# Editing an antibody Fv against holo-[acyl-carrier-protein] synthase

A helical tryptophan lay at the heart of this site on holo-[acyl-carrier-protein] synthase from Hydrogenovibrio crunogenus, among hydrophobic side chains, arginines and lysines. All structures and binding outcomes here were computed, and none was tested experimentally.

Target sequence: MIVGIGTDLVEIARIAALMTKRNEVFAKRILAQQELERFKQHGQPEKFLAKRWAAKEAISKALGTGFTQGVCFTDMIIGHTDQGQPLIELTGKTAEIAQQLGIENWSISISDEAHYAVAFVIAESRS

Starting Fv: VH: EVQLVESGGGLVQPGGSLRLSCATSGFTLSIDEISWVRQPPGKALEWLGFIILGSIHGTTEYSASVKGRFSISRDNSQSILYLQMNTLRAEDSATYYCARDGLTPEEEEYWGQGTSVTVSS VL: DIVMTQSPSSLAVSAGEKVTMSCKSSQSLRARTNSKNALAWYQQKPGQSPKLLIYWASTRASGVPDRFTGSGSGTDFTLTINGVQAEDLAVYYCKQDYGSETFGGGTKLELK

Structure prediction before any mutation:
């Protein structure tokens, strides 16, 4: 059963502007510790961060909370399968809220082009 | 055009609470950065915090001086940002401004005219 | 937290003179990602809201007259007004925005 869905569209240039204005402190507020090493090595850091922003915003929408009740960016880890497909791992208070909602599975798709990144997220419970 | 209008200031007793509003217009509710800044009479400007607006809510950051007592939030349906101030002290007496921080060189920075808060018994 | 120190606290000058004021930060404001300095200068005229003059230490905001010049890098920054005019009577603030934000204490410009 679908518990929630979320989508978010992000202009990459606006993320790039925030990176310029707030430097590496901004990235540390968006990325989980586990994601920071990949960020540091990424050849296109503005696209990396824009995709994470879109994914994590979409997760918050699928939870129905936004960034309230202790839900935060750094609780969310965007990983990948061996085939390169994105995966969601939640920690902390964000994971507790997902468990309280009965969410057992997450599905995510992320796309980008020259100007935008988009993420779409589905949260599911057992039927 | 971008406009910001603060409201909700007034007289409040020590230990009390007050919610300020910042009515916004002239920009879309996409990624933007809005700050709250205060200025006690005859004193320097003091940054209080900002919110980076996302599609629903945003991420916030606060100065050490107000963290835990003040919070920034939004009401997308009315294009309004709030500054919730709790456990007020005499030192919180000031004019309070909201400001839109330009993210790119092409974007101008806009400030409201301010709203006055007096904390006094 | 980054501490911002402005000096002097006030200046009195005649119209047409050159004015220089200092802003120092407790740590470098040079951003690692783009080598720009996260330092801005603001003007606040009596009874008015602050107005952005300079960002990235030396870039003038739109509509700011050429007489305003920002310089410096790292921890030491300077605002210069070449040929002060009557309308420049204001308090001038520097602000760091390296991650959070901190204003300096201000420099009050007065005309003799």
């Amino acid at each position: 059963m679908i518990v929630g869905i979320g989508t978010d569209l992000v202009e990459i240039a606006r993320i790039a502007a925030l990176m310029t204005k707030r430097n590496e402190v901004f990235a540390k507020r968006i990325l989980a510790q586990q994601e920071l090493e990949r960020f540091k090595q990424h050849g296109q850091p503005e696209k990396f961060l824009a995709k994470r922003w879109a994914a994590k915003e979409a997760i918050s929408k699928a939870l129905g909370t936004g960034f309230t009740q202790g839900v935060c960016f750094t609780d969310m880890i965007i990983g990948h399968t061996d085939q390169g497909q994105p995966l969601i791992e939640l920690t902390g208070k964000t994971a507790e809220i997902a468990q309280q909602l009965g969410i057992e599975n997450w599905s995510i798709s992320i796309s980008d082009e020259a100007h935008y990144a988009v993420a779409f997220v589905i949260a599911e419970s057992r039927s | 055009e971008v406009q910001l209008v603060e409201s909700g200031g007034g007289l409040v007793q020590p230990g009390g609470s007050l919610r300020l509003s910042c009515a916004t217009s002239g920009f879309t509710l996409s990624i933007d950065e809005i700050s709250w800044v205060r200025q006690p009479p005859g004193k320097a400007l003091e940054w209080l915090g900002f919110i980076i607006l996302g599609s629903i809510h945003g991420t916030t950051e606060y100065s050490a001086s107000v963290k835990g007592r003040f919070s920034i939030s939004r009401d997308n349906s009315q294009s309004i940002l709030y500054l919730q101030m709790n456990t007020l002290r005499a030192e919180d007496s000031a004019t309070y401004y909201c400001a839109r921080d330009g993210l790119t060189p092409e974007e101008e920075e806009y400030w409201g005219q301010g709203t006055s808060v007096t904390v006094s018994s | 937290d980054i501490v911002m120190t402005q000096s002097p606290s006030s200046l009195a000058v005649s119209a047409g003179e050159k004015v220089t004021m200092s802003c120092k930060s407790s740590q470098s404001l040079r951003a690692r990602t783009n080598s720009k300095n996260a330092l801005a200068w603001y003007q606040q005229k009596p009874g008015q809201s602050p107005k952005l003059l300079i960002y990235w230490a030396s870039t003038r905001a739109s509509g700011v007259p050429d007489r305003f010049t920002g310089s410096g890098s790292g921890t030491d920054f300077t605002l210069t007004i070449n040929g002060v005019q009557a309308e420049d009577l204001a308090v001038y603030y520097c602000k760091q925005d390296y991650g959070s934000e901190t204003f300096g204490g201000g420099t009050k410009l007065e005309l003799k």

Binder residues are marked VH or VL and numbered sequentially along each chain, rather than by an antibody scheme. Unmarked residues belong to the target. Each variant was built on, and compared with, the incumbent, the best design up to that point.

## VH Asp32→Ser

With VH Asp32→Ser present, the binder's hold was predicted to loosen greatly. In CDR-H1, the aspartate had formed a salt bridge with helical Arg14, whereas serine made no lasting contact. VH Ile31 also left Ile15, and VH Ser55 lost its hydrogen bonds to Asp8 and Lys61. The carboxylate probably helped position the binder against the basic helix. The starting design stayed.

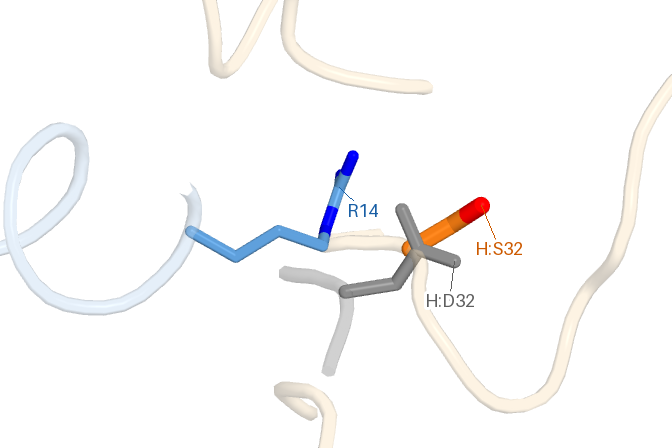
VH Asp32→Ser beside Arg14, with the old side chain gray, the new one orange and target residues blue. Only one of the repeated predictions is pictured each time, with dashes for its possible hydrogen bonds; the text counts only contacts that most of the models share.

## VL Asp97→Glu

The computed outcome of VL Asp97→Glu was no real change in binding. Both residues hydrogen-bonded to Arg22 through the CDR-L3 backbone, which may explain why a longer acid made little difference. The edit was not kept.

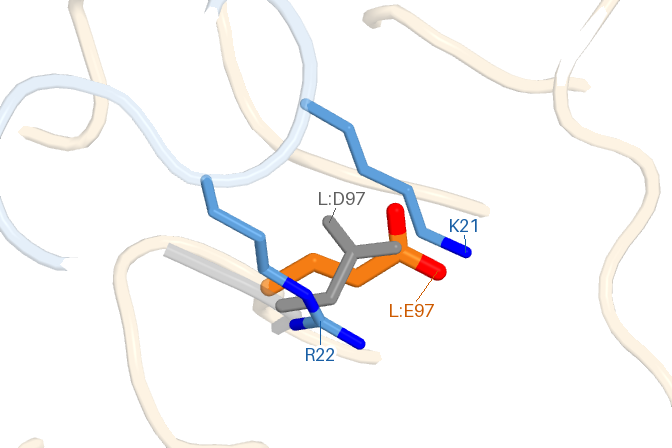
VL Asp97→Glu near Lys21 and Arg22.

## VH Gly54→Asn / VH Thr59→Tyr / VL Tyr98→Asn

The VH Gly54→Asn / VH Thr59→Tyr / VL Tyr98→Asn variant was predicted to be a far worse binder than the incumbent. In CDR-H2, VH Asn54 gained a hydrogen bond to Glu57, but VH Tyr59 rested on Arg29 instead of Phe73. VL Asn98 hydrogen-bonded to Asn23, without the tyrosine's packing there or its bond to Glu24. The new contacts apparently did not offset the losses, though no single edit could be blamed. All were dropped.

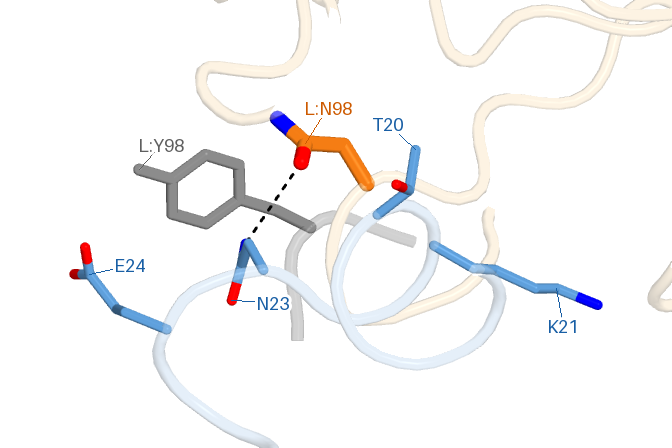
VL Tyr98→Asn with Thr20, Lys21, Asn23 and Glu24.

## VH Ile52→Leu / VH Ser55→Asn / VH Leu103→Ser

In the model, the VH Ile52→Leu / VH Ser55→Asn / VH Leu103→Ser variant was severely impaired. VH Leu52 retained Phe26 and Trp53 and added Leu18. VH Asn55 kept the bond to Asp8 but packed against Lys61 instead of hydrogen-bonding to it. In CDR-H3, the leucine had covered Arg14 and Leu18, while VH Ser103 only grazed Lys21. Losing that nonpolar cover was a plausible cost, although it was not isolated. The incumbent stood.

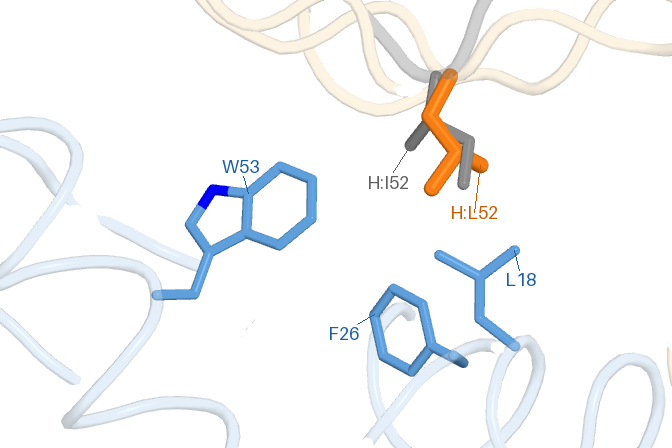
VH Ile52→Leu with Leu18, Phe26 and Trp53.

## VH Ile31→Leu / VH Thr59→Ser / VH Leu103→Tyr

The edits were VH Ile31→Leu / VH Thr59→Ser / VH Leu103→Tyr, and the predicted hold was much looser. VH Leu31 extended its packing to Val10 and Leu18 but lost the backbone hydrogen bond to Arg14. VH Ser59 no longer reached Phe73, and VH Tyr103 merely brushed Ala17 and Leu18. Wider packing at one position seemingly could not make up for a poorer fit elsewhere. None was carried forward.

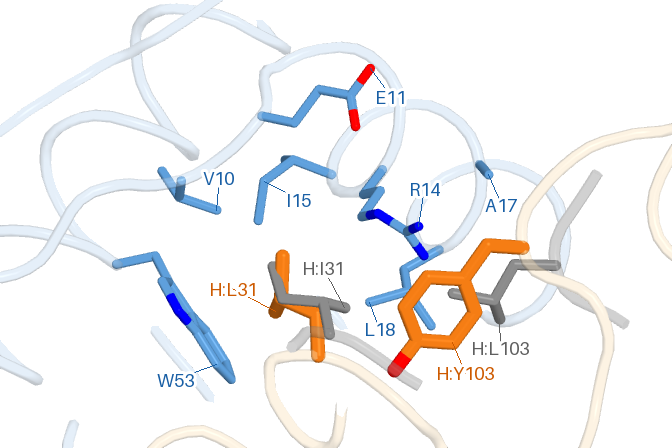
VH Ile31→Leu and VH Leu103→Tyr around Val10, Arg14, Ile15, Ala17, Leu18 and Trp53.

## VH Leu103→Phe / VL Gly99→Arg / VL Ser100→Lys

The model indicated that VH Leu103→Phe / VL Gly99→Arg / VL Ser100→Lys greatly weakened the interface. VH Phe103 kept Arg14 and Leu18 and added Ala17 and Lys21. VL Arg99 lost the glycine's backbone bond to Arg22, and VL Lys100, like the serine, hardly met that residue. The salt bridge from VH Glu33 to Lys21 also disappeared. Added positive charge beside Lys21 and Arg22 may have been unfavorable. The set was discarded.

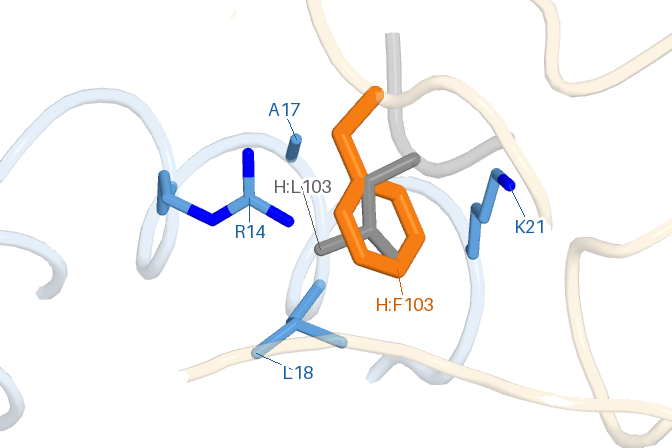
VH Leu103→Phe with Arg14, Ala17, Leu18 and Lys21.

## VH Leu29→Arg / VH Glu33→Leu / VL Glu101→Asp

With VH Leu29→Arg / VH Glu33→Leu / VL Glu101→Asp present, the hold was predicted to tighten. Where leucine had made no stable contact, VH Arg29 formed a salt bridge with strand residue Glu11 and lay against Arg14, despite their like charges. VH Leu33 traded salt bridges to Lys21 and Arg22 for packing on Leu18. VL Asp101 preserved the Arg22 salt bridge with less packing. The new ion pair and nonpolar contact could both have helped, but their shares were unresolved. This variant became the incumbent.

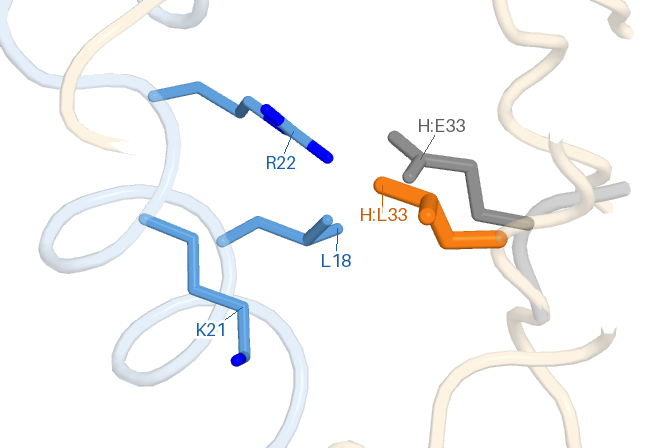
VH Glu33→Leu with Leu18, Lys21 and Arg22.

## VL Ser100→Ala

The predicted outcome of VL Ser100→Ala was essentially unchanged binding. Serine had only skimmed Arg22, and alanine made no persistent contact, suggesting that the hydroxyl contributed little. Neighboring VL Gly99 lost a backbone bond to Lys21 without evident cost. Serine was retained.

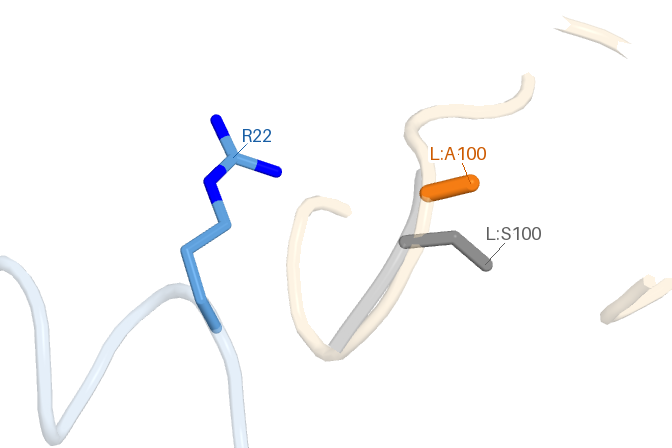
VL Ser100→Ala near Arg22.

## VH Gly54→Asp

The VH Gly54→Asp variant was modeled as a much worse binder than the incumbent. Glycine had sat just within reach of Trp53 and Glu57. Aspartate pressed against Trp53 and brought its negative charge close to Glu57, while VH Ile31 lost contact with Val10 and Ile15. Repulsion was a likely contributor. Crowding or loss of glycine's backbone freedom would also fit the earlier asparagine variant. Glycine stayed.

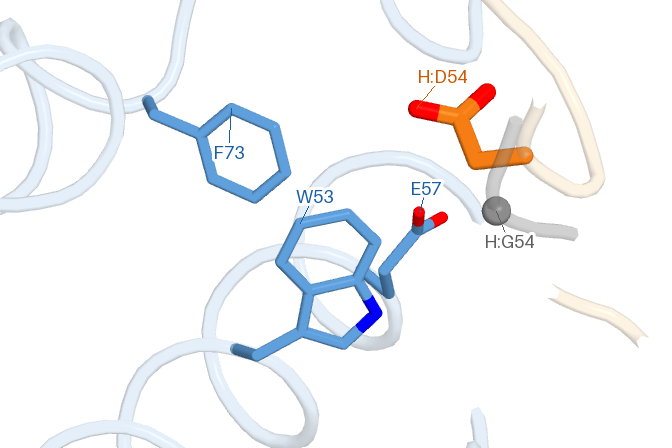
VH Gly54→Asp with Trp53, Glu57 and Phe73.

## VH Ser55→Tyr

In predicted binding, the VH Ser55→Tyr variant was about unchanged. Tyrosine gave up serine's hydrogen bonds to Asp8 and Lys61, packed along Lys61 instead, and preserved the backbone bond to Glu57. Packing may have compensated for the polar contacts, or those may have mattered little. The incumbent remained.

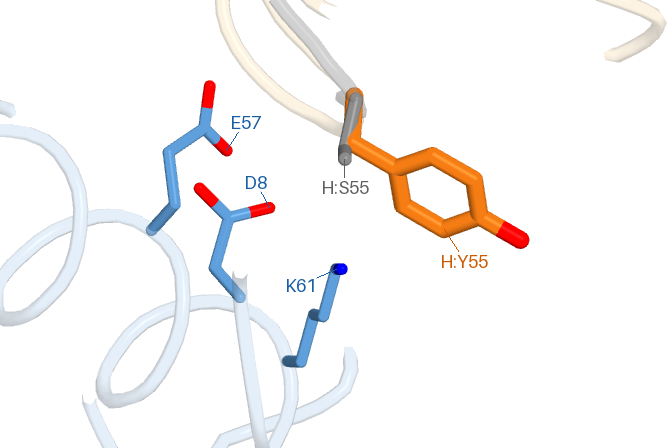
VH Ser55→Tyr with Asp8, Glu57 and Lys61.

## VH Ile56→Leu

The edit was VH Ile56→Leu, and the computed hold was tighter. Both CDR-H2 residues bonded to Glu57 through the backbone and packed on Lys61 and Phe67, but leucine touched loop residue Gly66 in place of helical Ser60. Moving the branch point outward perhaps suited this junction of helix and loop. The gain came even though VH Ser55 lost its bond to Asp8. The edit was carried forward.

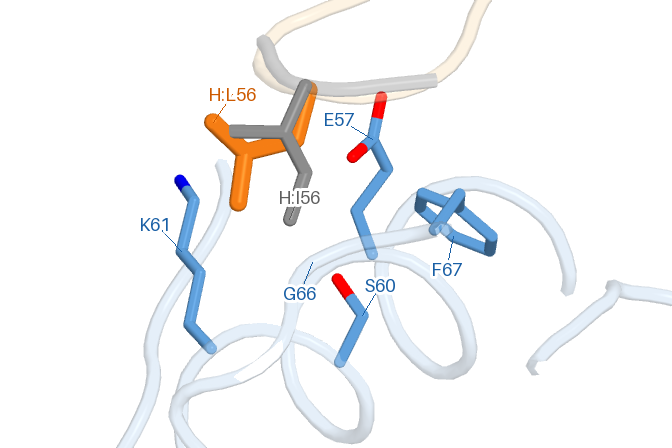
VH Ile56→Leu with Glu57, Ser60, Lys61, Gly66 and Phe67.

## VH His57→Tyr

The model indicated that VH His57→Tyr strengthened the interface. Like histidine, tyrosine packed against Trp53, Phe67 and Phe73 and made a backbone bond to Glu57. Nearby, VH Thr59 gained a hydrogen bond to the target's Arg29. The larger ring may have filled the aromatic cluster better, although its unchanged partners left the gain partly unexplained. This variant became the incumbent.

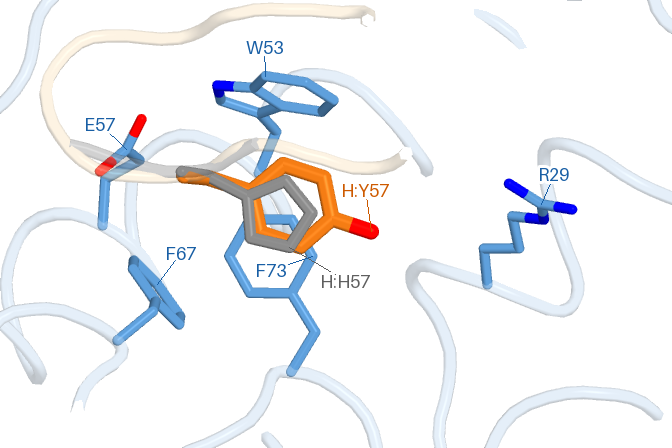
VH His57→Tyr with the target's Arg29, Trp53, Glu57, Phe67 and Phe73.

## VH Tyr57→Phe / VL Asn34→Ser / VL Asp101→Pro

With VH Tyr57→Phe / VL Asn34→Ser / VL Asp101→Pro present, the hold was expected to loosen sharply. VH Phe57 kept Phe73 but shifted toward Val71 and Cys72, losing Trp53, Phe67 and the bond to Glu57. In CDR-L1, VL Ser34 still hydrogen-bonded to Thr20 but no longer packed on it. VL Pro101 could not form the Arg22 salt bridge. Either the displaced ring or the missing acid might have accounted for much of the drop. All were rejected.

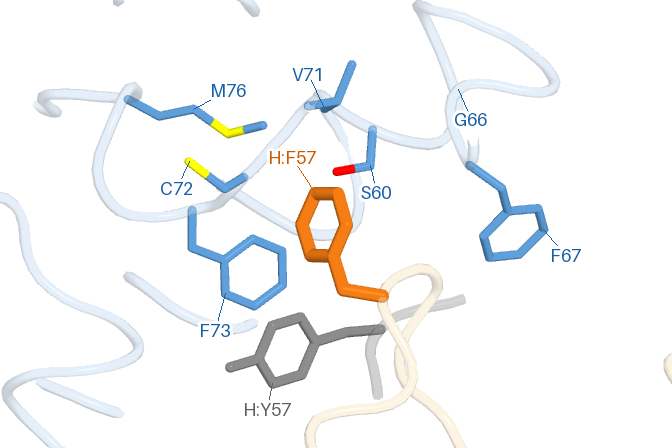
VH Tyr57→Phe with Phe67, Val71, Cys72 and Phe73.

## VH Arg29→Gly

The predicted outcome of VH Arg29→Gly was a large loss of binding. The Glu11 salt bridge and Arg14 packing vanished, along with hydrogen bonds from VH Ser30 to Glu11 and VH Tyr57 to Glu57. This suggested that the arginine helped seat the binder, though glycine's flexibility could have added to the loss. Arginine was kept.

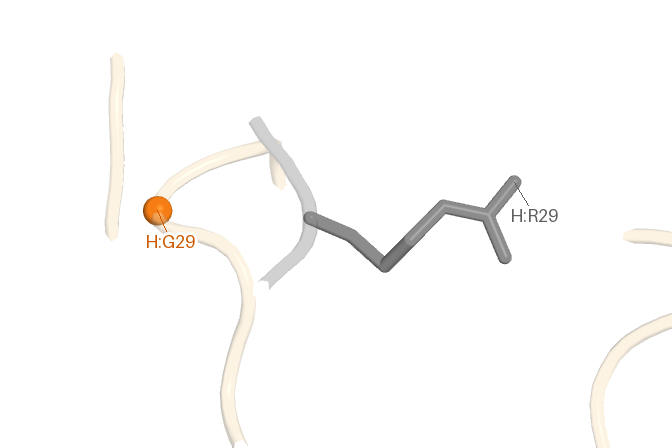
VH Arg29→Gly, with the old binder laid onto the new pose and no target residue close enough to draw.

## The resulting design

The best design overall carried VH Leu29→Arg / VH Glu33→Leu / VH Ile56→Leu / VH His57→Tyr / VL Glu101→Asp. It was predicted to bind far better than the start, with a confidently modeled interface.

Final Fv: VH: EVQLVESGGGLVQPGGSLRLSCATSGFTRSIDLISWVRQPPGKALEWLGFIILGSLYGTTEYSASVKGRFSISRDNSQSILYLQMNTLRAEDSATYYCARDGLTPEEEEYWGQGTSVTVSS VL: DIVMTQSPSSLAVSAGEKVTMSCKSSQSLRARTNSKNALAWYQQKPGQSPKLLIYWASTRASGVPDRFTGSGSGTDFTLTINGVQAEDLAVYYCKQDYGSDTFGGGTKLELK

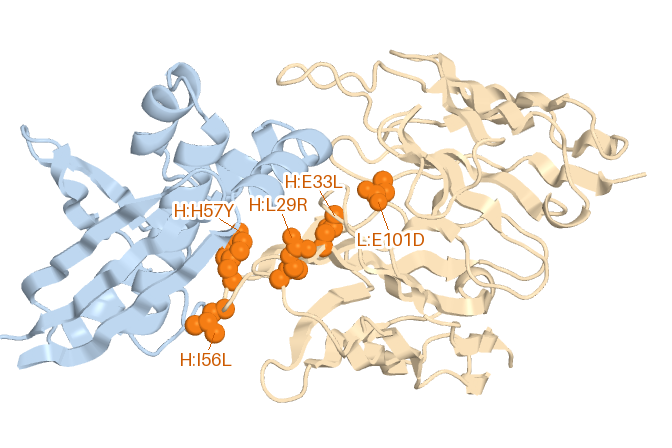
The final complex, with the target pale blue, the binder pale orange and side chains that differ from the start as orange spheres.

## What this target wanted from a binder

The predictions favored matched charges around a hydrophobic center. Single edits supported VH Asp32 against Arg14, VH Arg29 against Glu11, VH Leu56 against Lys61 and the Gly66–Phe67 loop, and VH Tyr57 among Trp53, Phe67 and Phe73.

With less direct evidence, they favored aliphatic side chains at VH positions 31, 33, 52 and 103 over Ile15, Leu18, Phe26 and Trp53, and an acid at VL position 101 facing Arg22. VH position 55 and VL positions 97 and 100 tolerated the single substitutions tried.

The models argued against removing the charges that paired with Arg14 and Glu11, and against replacing VH Gly54, especially with an acid beside Glu57. More tentatively, they disfavored basic CDR-L3 residues near Lys21 and Arg22.